Reshaping a minibinder against the tellurite resistance protein TehB

The starting design was a minibinder of 65 residues, with three strands and a helix, set against the tellurite resistance protein TehB from Pseudomonadota. All structures and binding effects described here were computed and would need testing at the bench.

Target sequence: MFLQAETIPGLIDNMQRCTKPGGYNLIVAAMNTEDYPCNVGFPFAFKNRELSGYYAGWEQLKYNEDVGELHRTDAQGNRIKLRFATLLARKPA

Starting design: GIQLIAATIDPDRISVTLFEDVGNNEFREIFSAVIERSPSSSRKENEEEARSMLDLAEELLRELQ

Folding the sequences together gives this model.
């Protein structure tokens, strides 16, 4: 199944609706931020605090935008660094 | 490459989906699994399991780039 990048908010809404009370949602995705721009051509990348905002009503057990390294390297041989939106949230009872 | 990992974790089942960039501003679902399980007896155990899964998901996404 193919998804347009514009449908990611809808995917999140569906996940939230289909999760049982007390259940968890887990999302990890690359970000495109001013300090770590995503130059690798990903069709979708979260902005700062965007993912956290989708889960504002949930118990957010973990949320970070920490810098990680890709296995992939740039033309100078340095590993590419991006921020990753990392979320674990529990649906209210 | 893989750009998005999404999972729902309910007491009796886990659903995991991986999405790959395929060009033209599109994702393709390249892996999807539903894993049946016996519910844990404690919220703390369920939370620890979910946190471990998040750590694995982070590592997996980086390794597949």
């Amino acid at each position: 199944m193919f998804l347009q990048a514009e449908t990611i908010p809808g995917l999140i809404d569906n996940m939230q609706r289909c999760t049982k009370p007390g259940g968890y949602n887990l999302i990890v995705a690359a970000m495109n931020t001013e300090d770590y721009p995503c130059n690798v051509g990903f069709p979708f990348a979260f902005k700062n605090r965007e993912l956290s905002g989708y889960y504002a009503g949930w118990e957010q057990l973990k949320y970070n935008e920490d810098v990680g390294e890709l296995h992939r390297t740039d033309a100078q041989g340095n590993r590419i660094k991006l921020r990753f939106a990392t979320l674990l949230a529990r649906k209210p009872a | 490459g893989i750009q998005l990992i999404a999972a729902t974790i309910d007491p009796d089942r886990i659903s995991v989906t991986l999405f790959e960039d395929v060009g033209n501003n599109e994702f393709r679902e390249i892996f999807s699994a539903v894993i049946e399980r016996s519910p844990s007896s404690s919220r703390k155990e369920n939370e620890e399991e979910a946190r471990s899964m998040l750590d694995l998901a982070e590592e997996l996404l980086r390794e597949l780039q």

The binder's first strand extended the target's sheet, with binder I5, A7 and I9 forming backbone hydrogen bonds to target V28, L26 and Y24. Its helix lay across that sheet, covering target L26 and L88, while binder D55 and E58 formed salt bridges with target K62. The other two strands met the target's N-terminal region and its loop around P43.

In round 1, the binder was altered by F27T+R28F. Binder F27 had nestled among target A5, I8, P43 and F44, and binder R28 against target F2. The predicted grip was greatly loosened. Threonine made a backbone bond to target A5 but packed only against target I8, and the new phenylalanine found little to touch. Losing the well-surrounded ring may have been costly. The starting sequence remained the working design.

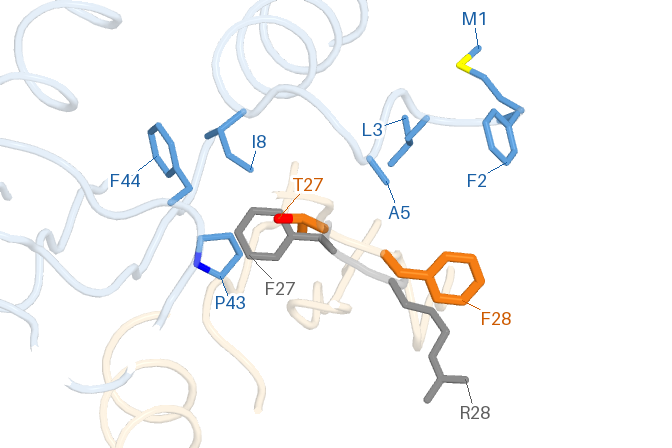
F27T+R28F near target F2, A5, I8, P43 and F44, with old side chains gray, new ones orange and target residues blue. Here and below, any dashes link polar atoms that lie close in one sampled model; the text follows the consensus of the predictions, so the two can differ.

Round 2 tried N25G+E26R+F27L. Binder N25 had hydrogen-bonded to target A5 and E6, binder E26 to target Q4, and the backbone of binder F27 to target L3. With these changes in place, the binder was predicted to outperform the working design, and all three were carried forward. Leucine packed against target I8 and made a backbone bond to target E6, arginine rested on target A5, and glycine made little contact. Binder Q3 also gained a backbone bond to target A30, suggesting that the strands had settled into a better fit.

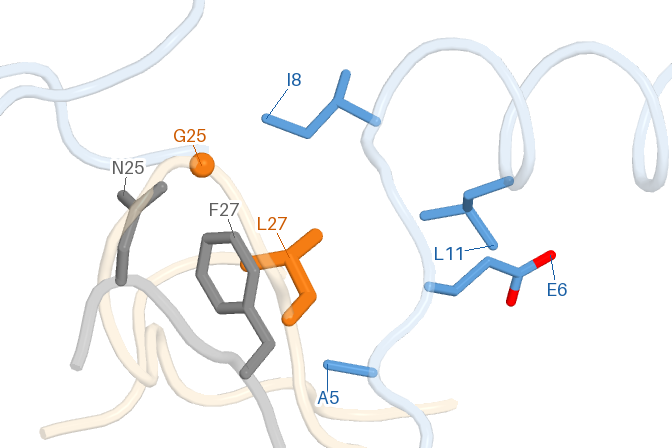
F27L and N25G near target A5, E6, I8 and L11, with the old binder laid onto the new pose.

Round 3 introduced I5F+E47I+L54M. The backbones of binder I5 and E47 had bonded to target V28 and Y24, respectively, and binder L54 had touched target L26, K62 and T86. In the prediction, this variant seemed to bind far less strongly, and it was dropped. Phenylalanine added packing on target L26 and methionine on target L88, while isoleucine touched target Y24 without the hydrogen bond. The added bulk may have kept the helix from seating well.

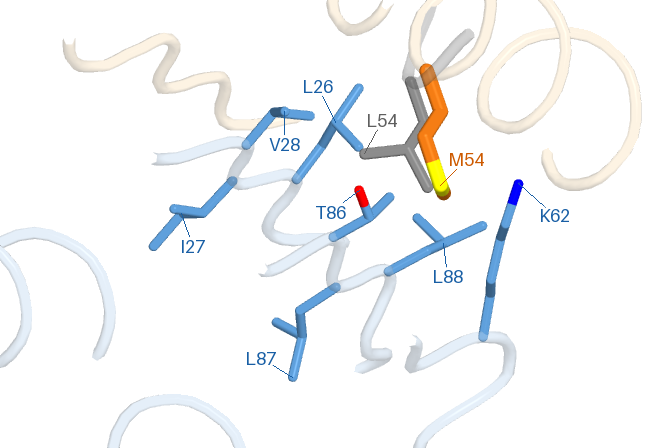
L54M beside target L26, K62, T86 and L88.

Round 4 paired D21M+L54A. Binder D21 had rested on target F42, and binder L54 on target L26, K62 and T86. The pair seemed to help predicted binding and joined the working design. Methionine reached target I8, P43 and F44, a nonpolar cluster, while alanine fitted against target L26 and L88. A shorter side chain may have let the helix sit more comfortably, though neither change was tested alone.

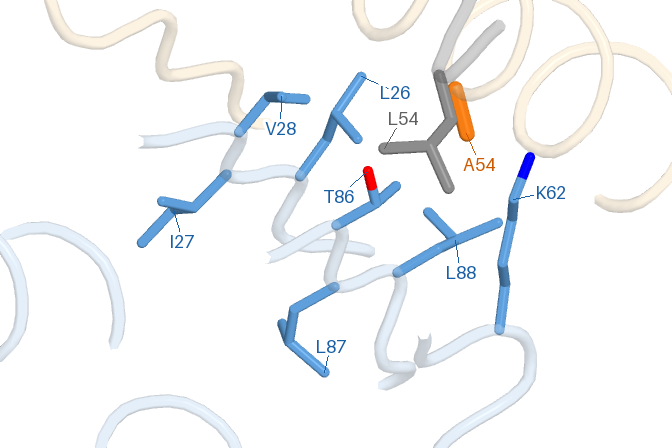
L54A beside target L26, K62, T86 and L88.

In round 5, the binder received F19Y+L56R+A57T. Binder F19 had touched target L11, binder A57 had grazed target L26 and V28, and binder L56 had no lasting partner. The modelled grip stayed about as it was, and the working design was retained. Tyrosine kept the ring's contact, arginine stayed clear of the target, and threonine packed more fully on target L26 and V28, where there was apparently room to spare.

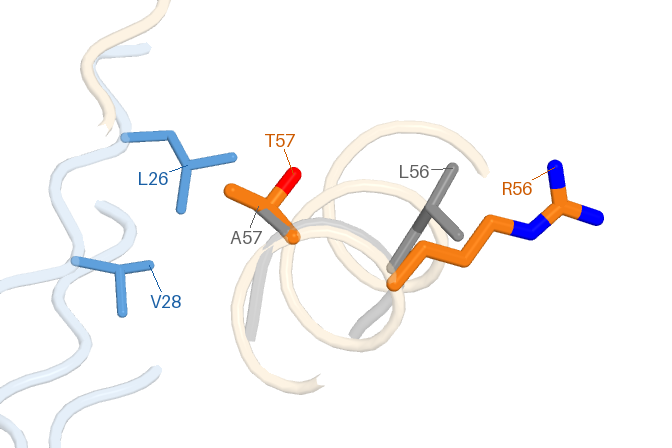
A57T and L56R, shown with target L26 and V28.

Round 6 tested L27F+N46V+A50L. Binder L27 had packed against target I8 and L11, binder N46 had brushed target Y24, and binder A50 had sat on target Y24 and L88. So changed, the binder was predicted to underperform the working design and was set aside. The restored phenylalanine met target T7 instead of the two hydrophobic residues, while valine and leucine kept their predecessors' partners. Poorer strand packing or crowding beneath the helix could have been responsible.

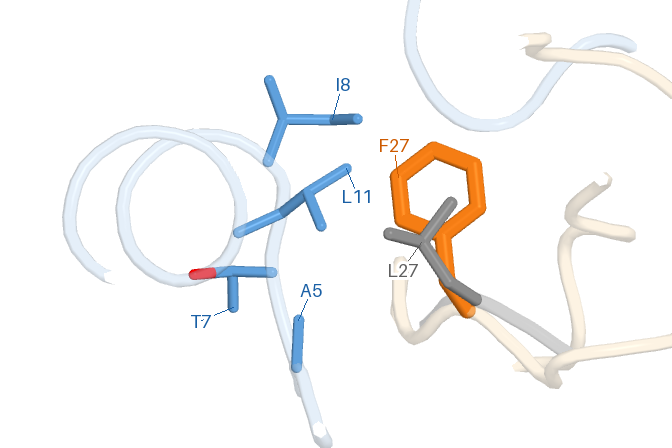
L27F near target T7, I8 and L11.

Round 7 made the changes A6D+A50I. Binder A6 had lain against target M15, and binder A50 against target Y24 and L88. The variant appeared to bind less strongly in the model and was not kept. Both new side chains held the same partners, but binder L4 lost target I8 and A29. A carboxylate is probably a poor neighbor for methionine, and binder position 50 may again have been overfilled.

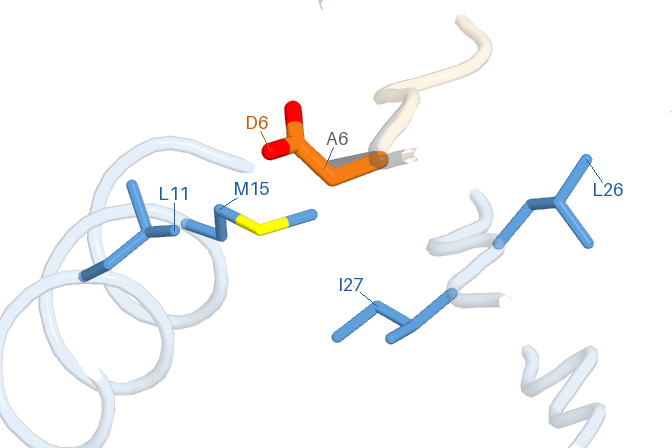
A6D near target L11, M15, L26 and I27.

Round 8 combined A7P+A57S+R62K. Binder A7 had paired with the backbone of target L26, binder A57 had skimmed target L26 and V28, and binder R62 had leaned on target F84. The combination seemed to hurt predicted binding severely and was discarded. The binder could not be placed reliably, so its new contacts were unknown. Proline lacks the amide hydrogen used in strand pairing, making it a plausible cause.

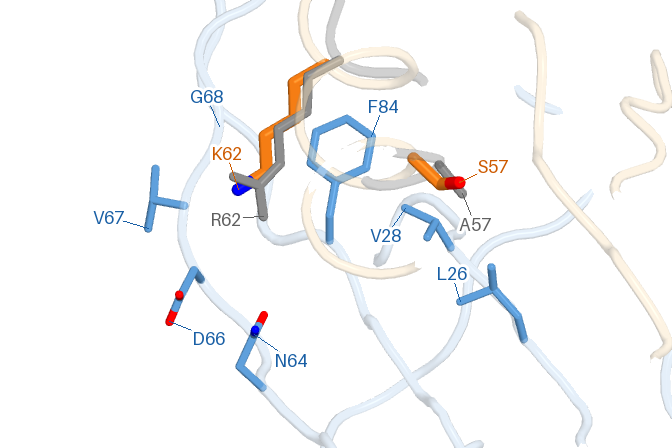
R62K and A57S, shown with target L26, V28 and F84.

In round 9, the helix was altered by E47L+D55N. Binder E47 had touched target L61 and bonded through its backbone to target Y24, while binder D55 had paired with target K62. The predicted grip was loosened, so the working design stood. Leucine merely packed on target Y24, and asparagine reduced the salt bridge to a hydrogen bond. Weaker polar anchoring was a likely explanation.

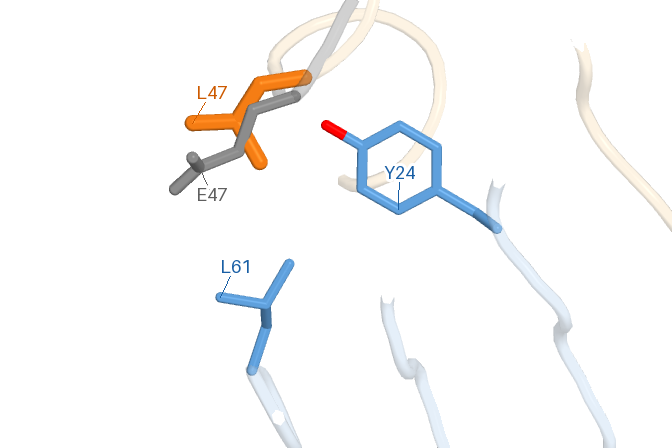
E47L beside target Y24 and L61.

Round 10 brought A7Y+R51M+Q65H. The old residues had hydrogen-bonded to the backbones of target L26, L61 and H71, respectively. With these replacements, the binder roughly matched the working design in predicted strength and did not displace it. Tyrosine preserved the strand pairing, methionine packed on target L61, K62 and L88 without a hydrogen bond, and histidine bonded to target R72. Gains and losses may have balanced.

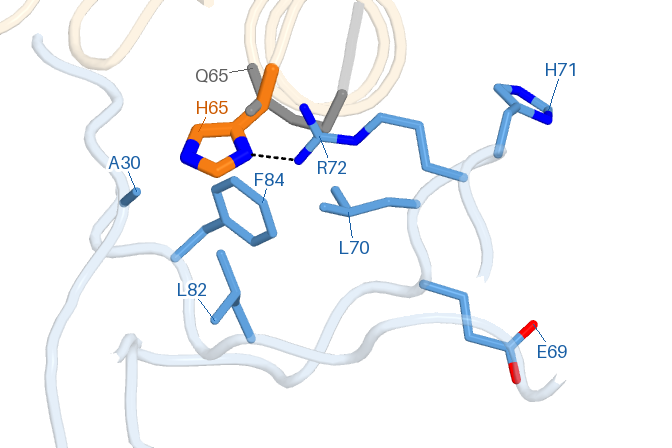
Q65H near target L70, H71, R72 and F84.

Round 11 placed I5D+A7M+I9A in the first strand, where the old residues had paired with target V28, L26 and Y24. The variant was expected to bind far less strongly and was rejected. No dependable arrangement of the complex emerged. Isoleucine favors strands much more than aspartate or alanine does, so the pairing edge may have been destabilized.

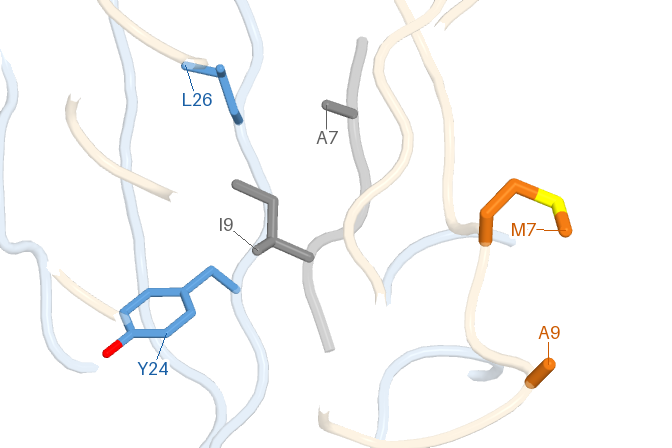
A7M and I9A beside target Y24 and L26, with the variant laid onto the earlier design's pose.

Round 12 tried F19Y+V22L. Binder F19 had rested on target L11, and binder V22 had only just reached target P43. The changes seemed to do little for predicted binding and were left out. Tyrosine touched target A5 as well as L11, while leucine remained marginal. Both substitutions probably preserved the local chemistry.

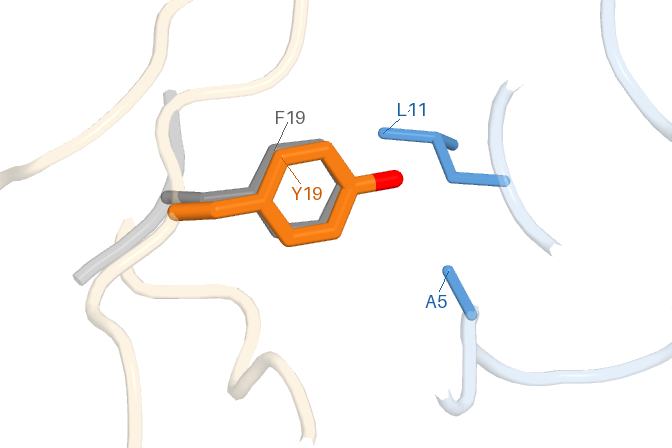
F19Y beside target A5 and L11.

In round 13, the binder took on A6S+L61M+E63S. Binder A6 had contacted target M15, binder L61 had covered target V28, A29 and F84, and binder E63 had grazed target H71. The computed grip was essentially unchanged, as was the working design. The serines kept the old contacts, and methionine still met target V28 and F84. A small, uncharged residue thus seemed acceptable beside target M15.

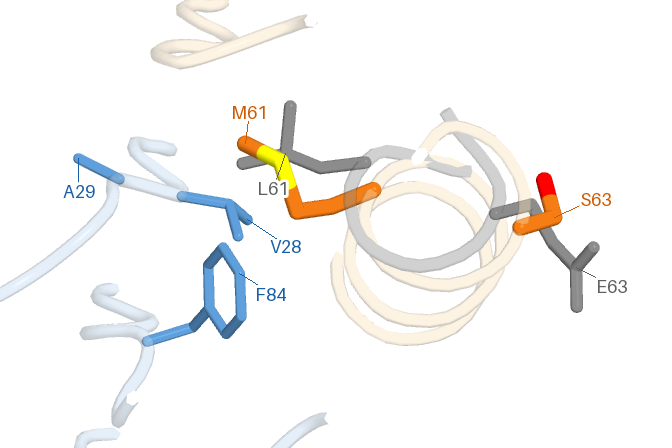
L61M and E63S, shown with target V28, A29 and F84.

Round 14 tested Q3Y+A57M. Binder Q3 had packed against target F42, and binder A57 had lightly touched target L26 and V28. With both in place, the binder was predicted to about equal the working design, and neither was adopted. Tyrosine lost target F42 while methionine engaged target L26, perhaps an even trade.

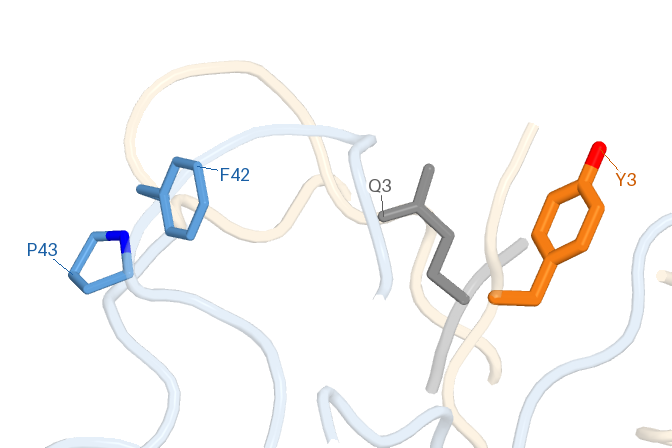
Q3Y near target F42 and P43.

Round 15 introduced G23P+R26S+L61H. Binder G23 had brushed target P43, binder R26 had touched target E6, and binder L61 had lain on target V28, A29 and F84. The variant seemed to bind about as strongly in the model, and the working design was kept. Proline made little contact, serine met target Q4, and histidine retained target V28 and F84. Its ring could apparently stand in for leucine.

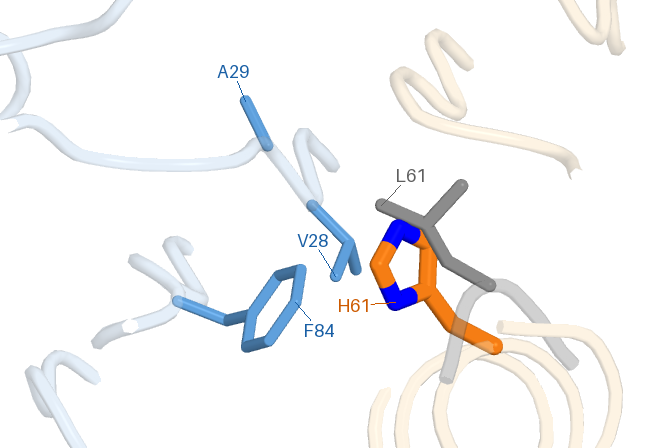
L61H beside target V28, A29 and F84.

Round 16 paired M21E+N46F. Binder M21 had sat among target I8, P43 and F44, and binder N46 at the fringe of target Y24. The pair had no clear effect on predicted binding and was not retained. Glutamate lay against target F42 and F44, phenylalanine packed on target Y24, and binder E47 gained a salt bridge to target R90. Either these gains compensated, or methionine was not essential.

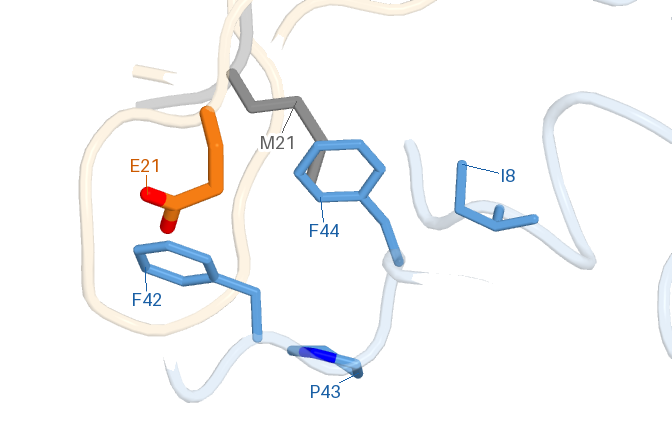
M21E near target I8, F42, P43 and F44.

In round 17, the binder was altered by D10F+A57V. Binder D10 had bonded to the backbone of target K20, and binder A57 had skimmed target L26 and V28. The predicted grip held about steady, leaving the working design in place. Phenylalanine only grazed target C18, and binder D12 lost its salt bridge to target K20. Valine's fuller packing on target L26 and V28 may have offset these losses.

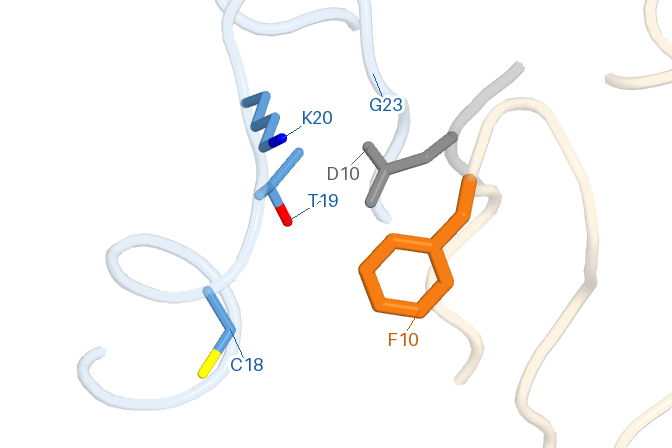
D10F near target C18, T19, K20 and G23.

Round 18 combined D12W+E58A+L61V. Binder D12 had paired with target K20, binder E58 had linked target K62, N64 and T86, and binder L61 had covered target V28, A29 and F84. With these changes, the binder was predicted to fall far short of the working design and was dropped. Tryptophan and alanine made only faint contacts, and valine lost target A29. Since the bridge to target K20 had seemed dispensable in round 17, the glutamate's polar network was the likelier loss to matter.

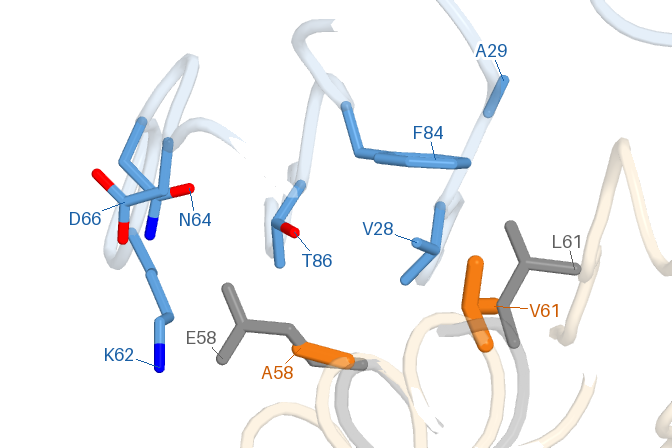
E58A and L61V near target V28, K62, N64, F84 and T86.

Round 19 tried G23F+A57G. Binder G23 had made slight contact with target P43, and binder A57 with target L26 and V28. The changes seemed to hurt predicted binding greatly and were rejected. Phenylalanine found no stable partner, and glycine just brushed target V28. These small differences hardly explained the result. The binder's own fold may have suffered, since glycine often eases turns but destabilizes helices.

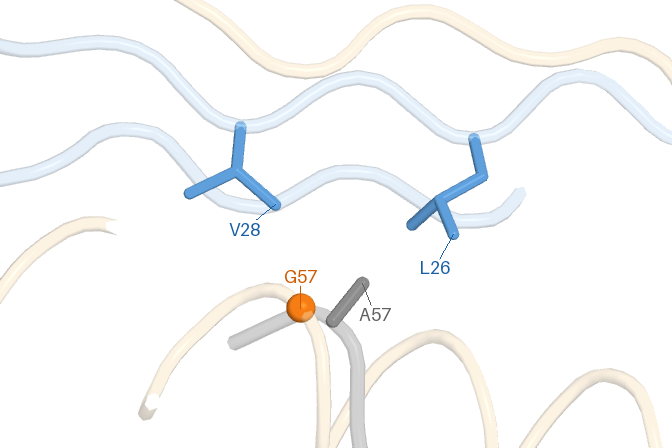
A57G beside target L26 and V28.

The best design overall was that of round 4, which carried D21M+N25G+E26R+F27L+L54A and was predicted to bind better than the start.

Final design: GIQLIAATIDPDRISVTLFEMVGNGRLREIFSAVIERSPSSSRKENEEEARSMADLAEELLRELQ

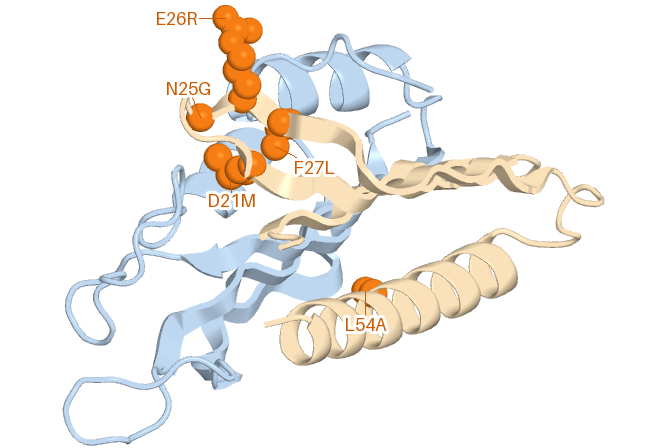
The whole final complex, with the target pale blue, the binder pale orange and side chains that differ from the start as orange spheres.

The predictions favored an intact binder strand at positions 5, 7 and 9, paired with target V28, L26 and Y24. Isoleucine suited the outer two positions, and the middle accepted alanine or tyrosine. On the binder's helix, they favored alanine at 50 and 54, acidic residues at 47, 55 and 58, the latter two facing target K62, and a leucine-sized side chain at 61 over target V28 and F84. Near target I8, they favored leucine at binder position 27, with methionine suitable but replaceable at 21.

Because the changes came in groups, individual effects remained inferences. With that caution, the predictions argued against proline or aspartate within binder positions 5 to 7, bulk at 50 and 54, removal of the glutamate at 58, and glycine in the helix at 57, where threonine, valine and methionine were all tolerated.